How can a small protein cover a patch of greasy side chains while also accommodating the charged and polar groups among them? That is the problem posed by a mostly helical site on austinoid biosynthesis cluster protein S from Aspergillus, where leucines and a valine lie alongside histidines, lysine and glutamate.

The target sequence is: MSIRERLLATVSRYIAAYNEFDPSAMKTVRTVSCLTHGIAPTCKFTQSVEEHTKHMMLSRGVFRSVNASIVDDGTTVVDEGSRKVVVKVKLRCETIVGPYENEAMFIMAMDEEGTLVDGIFQFLDTACFRQFQGRLEEAHVSRD

The starting design, a 73-residue minibinder, is: MDKDLKLFFDFVDNIDALTEEEKEELKEYVEESNFDGETIRAIIIALAAFFWLKGDLTNQEALDVVDKVLENA

Predicted complex (target, then binder):
């Protein structure tokens, strides 16, 4: 298997684990030292594997299901030398306030073997996320 | 007072996004419903998730709630 094929297979396993929406599955596709970064300027964060696990467990209180898929529109970049893959991801979620969709760029760095994700940078549509937050606020105000 | 009910009252009191009236309504509802500890902890988690994703709790505040719930379990 070429380096390119190995890196893309690792991305596919990460997306499959993401869609299981289960912290145990997510731990199997990442190194123990993996950091997950939100890099959108109005939605920045950095999370260890353990912090991400707790936030994923918590998010189940709002998200019923998560469906992530790679957008096949020619924007995928594989850099074999640095073991990085850039993919555009479409997110479709069912939530307590109805459907939520978003789109994000994922920059994924792999370990030396190219088989585990060792770093993730995510840039999502923050306007879309702010609209979703507004739907949560509406549910709070109209809750009786 | 039951330890899980106290945890719930403390949690609700620390949510700035709730008015004082809303805090009292939530406390009364949970107290009068006689939920078991597992149910109370589930309610705390559900509310924390809601306020966290709404933007009223920081990432660290949400982690702190999870940690407190796990300590009480």
């Amino acid at each position: 298997m070429s380096i390119r094929e190995r890196l893309l297979a690792t991305v596919s396993r990460y997306i499959a684990a993401y869609n299981e929406f289960d912290p145990s599955a997510m731990k199997t596709v990442r190194t123990v030292s993996c950091l997950t970064h939100g890099i959108a300027p109005t939605c920045k964060f950095t999370q260890s594997v353990e912090e991400h696990t707790k936030h994923m467990m918590l998010s189940r209180g709002v998200f019923r299901s998560v469906n992530a898929s790679i957008v096949d529109d020619g924007t995928t970049v594989v850099d074999e030398g640095s073991r990085k893959v850039v993919v555009k991801v479409k997110l479709r979620c069912e939530t307590i306030v109805g459907p939520y969709e978003n789109e994000a760029m994922f920059i994924m760095a792999m370990d030396e073997e190219g088989t585990l994700v060792d770093g993730i940078f995510q840039f999502l549509d923050t306007a879309c996320f702010r609209q979703f937050q507004g739907r949560l606020e509406e549910a709070h105000v109209s809750r009786d | 007072m039951d330890k899980d009910l106290k945890l719930f009252f403390d949690f609700v009191d620390n949510i700035d996004a709730l008015t004082e009236e809303e805090k009292e309504e939530l406390k009364e509802y949970v107290e009068e419903s006689n939920f078991d500890g597992e149910t109370i902890r589930a309610i705390i988690i559900a509310l924390a998730a809601f306020f966290w994703l709404k933007g009223d709790l920081t990432n660290q505040e949400a982690l702190d709630v999870v940690d407190k719930v796990l300590e009480n379990a």

All structures here are computed models, and the binding outcomes are predicted from them rather than measured. The binder meets the target mainly through its third and fourth helices. Each variant is made from, and compared with, the parent sequence, meaning the best design so far.

## Positions 18, 59 and 67

With Leu18 changed to Gln, Asn59 to Thr and Asp67 to Glu, how does the binder compare with the parent sequence? It is predicted to bind far worse, with no reliable docking arrangement.

In helix 4 of the parent, Asn59 makes a backbone hydrogen bond with target His55, and Asp67 forms a salt bridge with target Lys54. Leu18, in a loop, only grazes target His140. Disturbing either polar pairing could be costly, but no single change can be blamed.

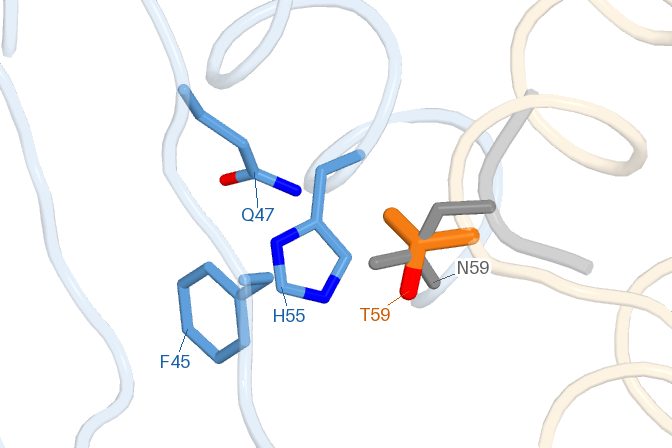
Binder Asn59 to Thr, with the old side chain gray, the new one orange, and target Phe45, Gln47 and His55 blue. Dashes in these pictures mark polar contacts in a single prediction; the text counts only contacts that most of the models share.

## Position 49

What is the likely effect of changing binder Ala49 to Thr? A large loss in predicted binding.

This helix 3 alanine rests against target Leu58 and Gly61, whereas the variant finds no convincing fit. Glycine lets a neighboring helix approach closely, so there may be too little room for threonine, which branches right beside the backbone.

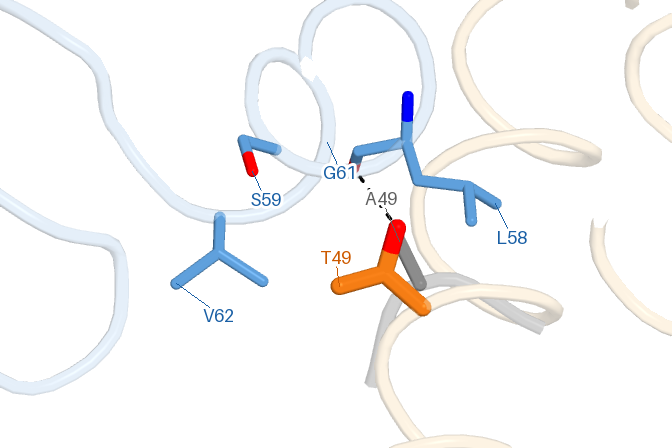
Binder Ala49 to Thr, beside target Leu58, Ser59, Gly61 and Val62.

## Position 22

Does Glu22 to Gln give the binder better affinity than the parent sequence? No, its computed affinity is poorer.

Glu22, in helix 2, lies against target His140 and hydrogen bonds to it, while glutamine hardly reaches that ring. The two side chains are similar in size, which suggests that the negative charge helps hold the contact.

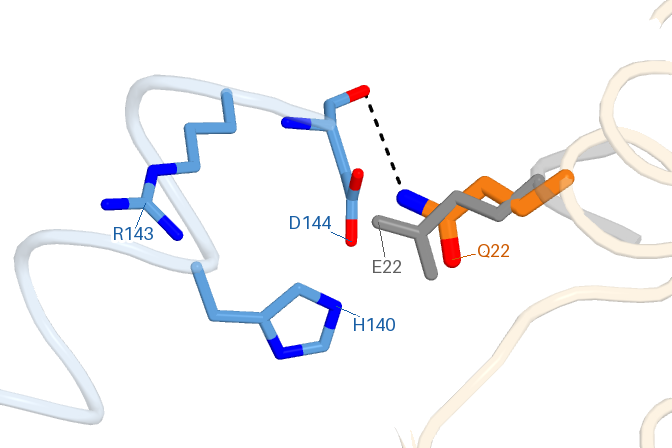
Binder Glu22 to Gln, with target His140, Arg143 and Asp144.

## Positions 17, 52 and 54

Is the variant carrying Ala17 to Gln, Trp52 to Gln and Lys54 to Ala a poorer binder than the parent sequence? Yes, it is predicted to be much poorer, and its placement becomes uncertain.

Binder Trp52 covers target His55, Leu58 and Ser59. Binder Lys54 lies along target Leu136, pairs with the charge of target Glu137 and hydrogen bonds to target His140. Shrinking these helix 3 residues plausibly matters more than altering the peripheral loop residue Ala17, though the effects are not separated.

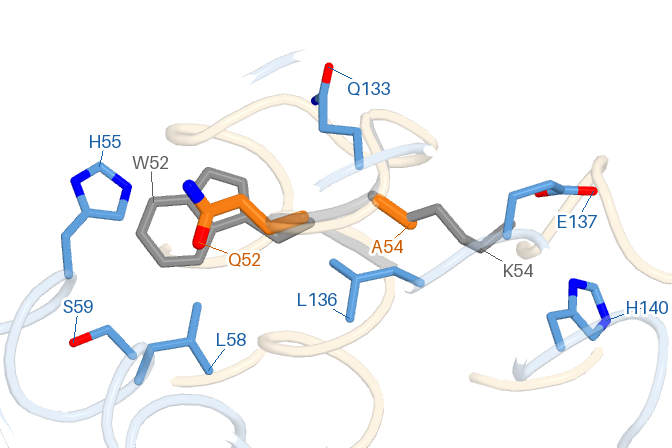
Binder Lys54 to Ala and Trp52 to Gln, overlaid on the earlier pose, with target His55, Leu58, Glu137 and His140.

## Position 45

If binder Ile45 is changed to Met, does binding suffer? No, it is predicted to improve greatly, and this variant becomes the parent sequence.

Both side chains sit against target Leu58 from helix 3, so the contacts alone do not explain the gain. Methionine is flexible and unbranched, and may simply mold to the leucine better.

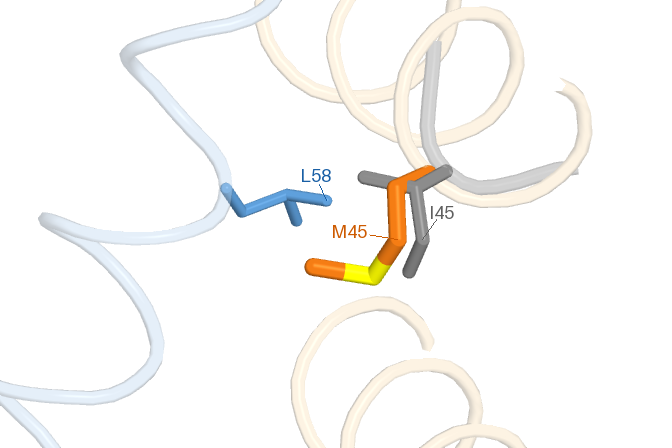
Binder Ile45 to Met, next to target Leu58.

## Position 49 again

What is the consequence for binding of changing binder Ala49 to Arg? Modeled binding is sharply reduced.

No credible complex emerges. Where alanine tucks a methyl group against target Leu58 and Gly61, arginine brings a long chain and a charge that is costly to bury. As with threonine, crowding is a likely cause.

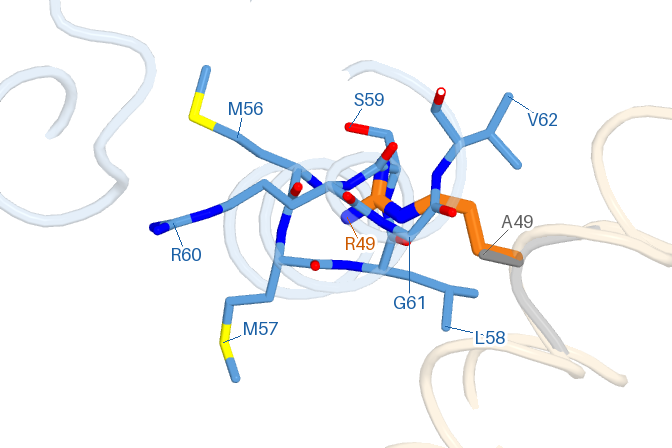
Binder Ala49 to Arg, overlaid on the earlier pose, with target Met56 through Val62.

## Position 18

Following Leu18 to Arg, how does the binder compare with the parent sequence? It is expected to bind much worse.

Leucine only brushes target His140, while arginine hydrogen bonds to it. However, binder Glu22 loses its own hydrogen bond to that histidine, and binder Lys54 no longer rests against target Glu137. The new bond appears to displace more useful contacts, a reason to check the neighbors of any change.

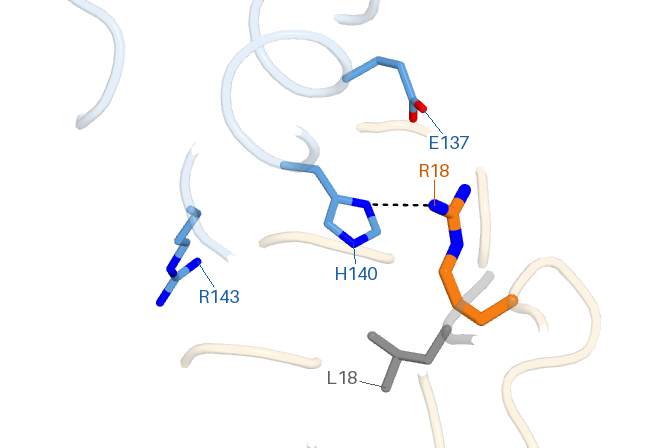
Binder Leu18 to Arg, with target Glu137, His140 and Arg143.

## Positions 18, 48 and 62

What is the likely effect of changing binder Leu18 to Tyr, Ala48 to Ser and Ala62 to Leu? A steep predicted loss in binding, with no well-defined complex.

The original residues make only glancing contact: Leu18 with target His140, Ala48 with target Leu58, and Ala62 with target His55 and Leu58. Every replacement is larger, so added bulk may obstruct docking or disturb the binder's fold. The contacts do not identify a culprit.

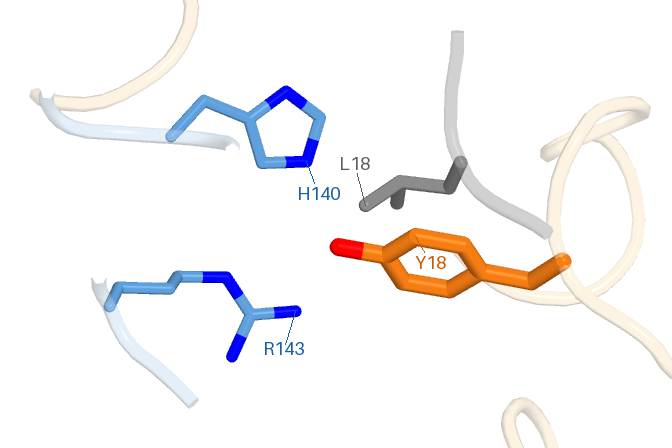
Binder Leu18 to Tyr, overlaid on the earlier pose, with target His140 and Arg143.

## Position 50

Does Phe50 to Arg raise the binder's affinity above that of the parent sequence? No, predicted affinity falls.

From helix 3, the phenyl ring spans target Ile96, Leu136, Ala139 and His140. Arginine keeps only the Ile96 contact and seems a poor match for this largely nonpolar patch. Binder Glu22 also loses its hydrogen bond to target His140, and binder Lys54 its packing against target Glu137.

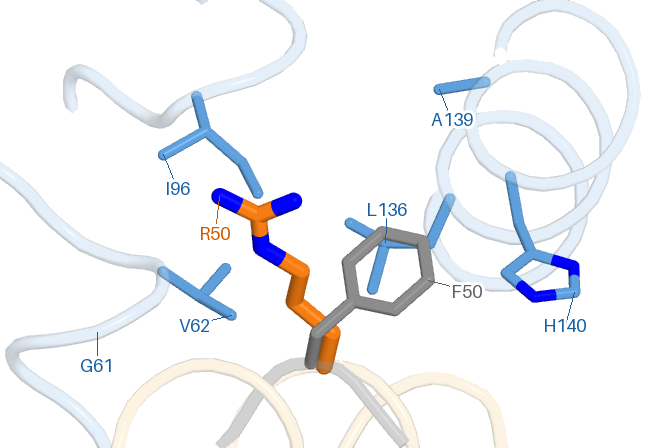
Binder Phe50 to Arg, among target Ile96, Leu136, Ala139 and His140.

## Position 48

Is the Ala48 to Gly variant a poorer binder than the parent sequence? No, it is computed to be a better one, so Gly48 is carried forward with Met45.

Either residue merely skims target Leu58, leaving the gain unexplained by contacts. Glycine usually destabilizes a helix, but removing the methyl group might let helix 3 settle more comfortably.

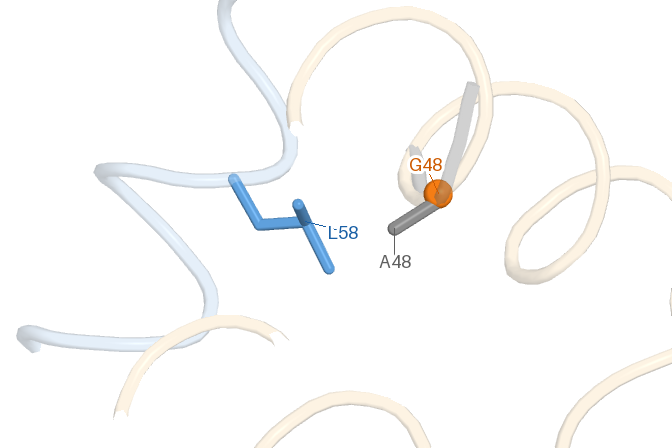
Binder Ala48 to Gly, near target Leu58.

## Position 50 again

If binder Phe50 is changed to Leu, does binding suffer? Yes, it is predicted to suffer badly.

The variant cannot be placed with confidence. Leucine is nonpolar but may lack the reach and flat face needed to bridge target Ile96, Leu136, Ala139 and His140. Even arginine costs less relative to its own parent, so greasiness alone seems insufficient.

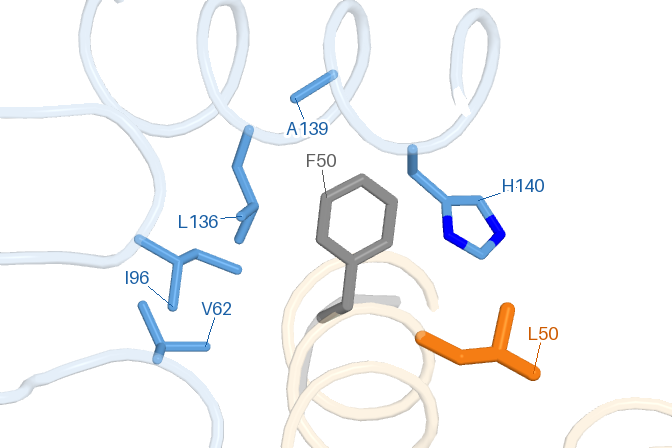
Binder Phe50 to Leu, with target Val62, Ile96, Leu136, Ala139 and His140.

## Positions 35, 49 and 63

What follows from changing binder Phe35 to Pro, Ala49 to Ser and Leu63 to Ser? Predicted binding is enhanced, and all three changes join the parent sequence.

Ser49 keeps alanine's contacts with target Leu58 and Gly61 and adds hydrogen bonds to the target backbone at Leu58 and Val62. It offers a hydroxyl without threonine's extra methyl, which may be why it fits. In helix 4, Ser63 trades leucine's packing against target Glu51, Lys54 and His55 for a hydrogen bond to that histidine.

Loop position 35 makes no lasting target contact before or after. Elsewhere, binder Leu53 now meets target Ser59, and binder Val66 meets target Met57. The credit belongs to the combination.

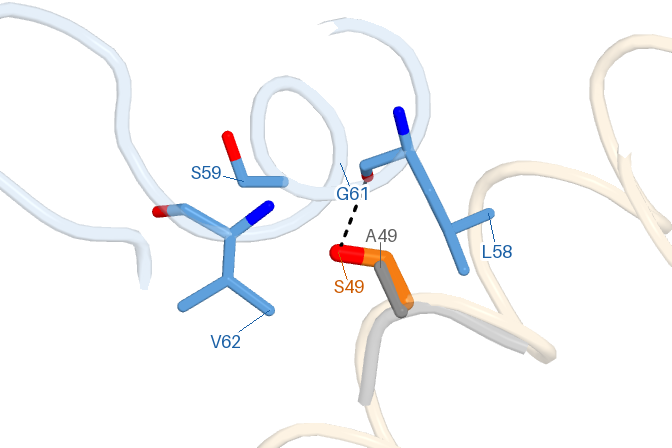
Binder Ala49 to Ser, beside target Leu58, Ser59, Gly61 and Val62.

## Position 55

After Gly55 to Arg, how does the binder compare with the parent sequence? Its modeled binding is far weaker, with no dependable orientation on the target.

Gly55 sits in the loop after helix 3, just within reach of target Gln133. That faint contact explains little. The turn may need backbone angles that favor glycine, or arginine may collide with the target.

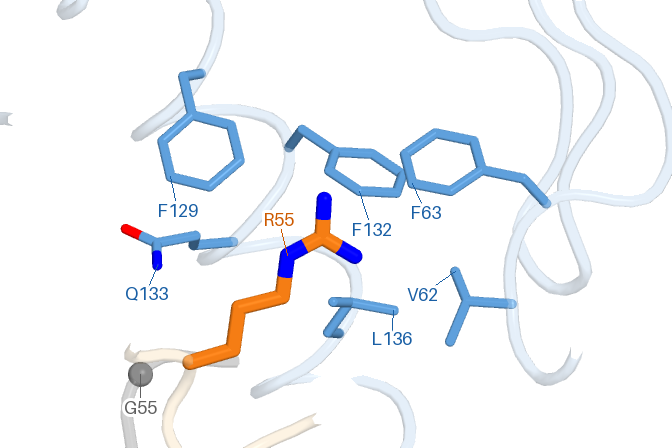
Binder Gly55 to Arg, overlaid on the earlier pose, with target Phe129, Phe132, Gln133 and Leu136.

## Positions 22, 53 and 65

What is the likely effect of changing binder Glu22 to Ser, Leu53 to Ile and Val65 to Ile? A large drop in predicted binding, with the binder docking differently.

In the parent, Glu22 hydrogen bonds to target His140 and by now also forms a salt bridge with target Arg143; serine keeps neither. Binder Leu53 nestles against target Ser59, Val62 and Phe63 and makes a backbone hydrogen bond with target Gln133, whereas isoleucine lands on target Leu136 and Glu137. Position 65 loses its light touch on target Leu58. The lost charge and altered branching could both contribute.

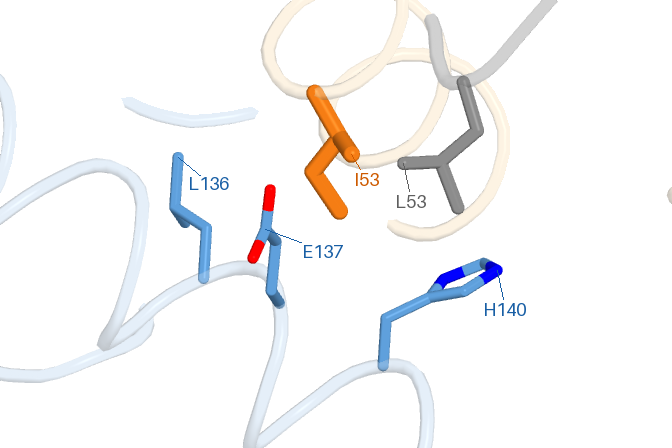
Binder Leu53 to Ile, with the old binder overlaid on the new pose beside target Leu136, Glu137 and His140.

## Positions 25, 51 and 65

Do Glu25 to Arg, Phe51 to Gln and Val65 to Phe give the binder better affinity? No, expected affinity is far poorer, and no trustworthy complex is found.

Binder Glu25, in helix 2, pairs with target Arg143, so reversing its charge probably brings repulsion. Glutamine removes the ring that Phe51 sets against target His140, and Phe65 adds bulk where valine scarcely meets target Leu58. Any of these could be responsible.

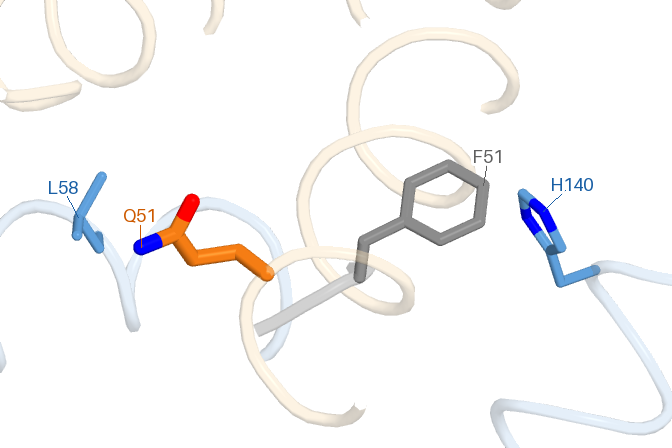
Binder Phe51 to Gln, with target Leu58 and His140.

## Position 54

Is the Lys54 to Asn variant a poorer binder than the parent sequence? Yes, by a wide predicted margin.

Asparagine still touches target Glu137 and hydrogen bonds to it, but lysine's salt bridge and its contacts with target Leu136 and His140 disappear. Binder Glu22 also loses its bond to target His140, and binder Leu53 its contact with target Ser59. Both length and positive charge appear to matter, consistent with the earlier variant containing alanine here.

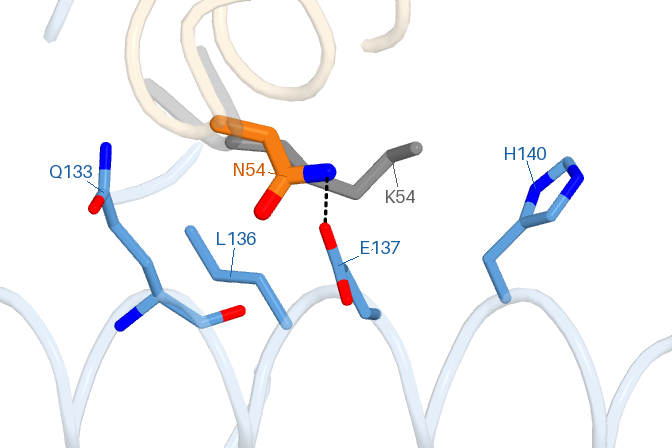
Binder Lys54 to Asn, with target Gln133, Leu136, Glu137 and His140.

## What the predictions favor

The best design combines Phe35 to Pro, Ile45 to Met, Ala48 to Gly, Ala49 to Ser and Leu63 to Ser. It has a confidently modeled interface and is predicted to bind far better than the starting design.

Its sequence is: MDKDLKLFFDFVDNIDALTEEEKEELKEYVEESNPDGETIRAIIMALGSFFWLKGDLTNQEASDVVDKVLENA

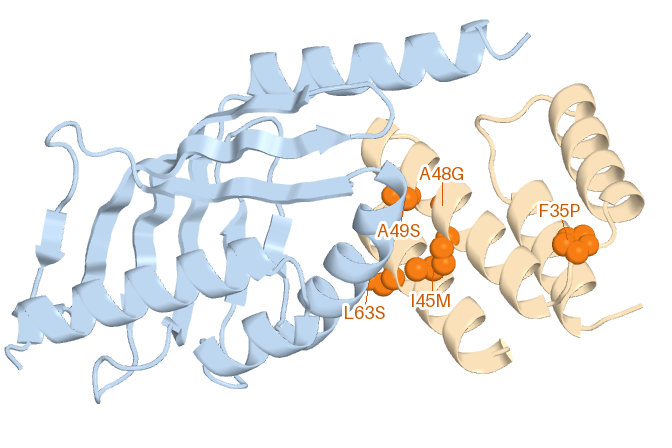
The whole final complex, with the target pale blue, the binder pale orange and side chains that differ from the start as orange spheres.

The predictions favor an interface carried by binder helix 3. Facing target Leu58, they prefer flexible Met45, minimal Gly48 and a small, unbranched alanine or serine at 49. Position 50 calls for an aromatic ring to span target Ile96 through to the Leu136 patch. Binder Phe51, Trp52 and Leu53 extend the nonpolar surface, although none is tested alone.

Complementary charges border this core: binder Lys54 with target Glu137, binder Glu22 with target His140 and Arg143, and binder Glu25 with that same arginine. Helix 4 adds polar Asn59 and Ser63 at target His55, nonpolar Val66 and Leu70 at target Met57, and acidic Asp67 at target Lys54. Of these, only binder Lys54 and Glu22 have support from single changes.

The predictions argue against branching or bulk at binder position 49, arginine at 18 or 55, removing the ring at 50, and neutralizing 22 or 54. They favor new hydrogen bonds only where the existing contacts around target His140 survive.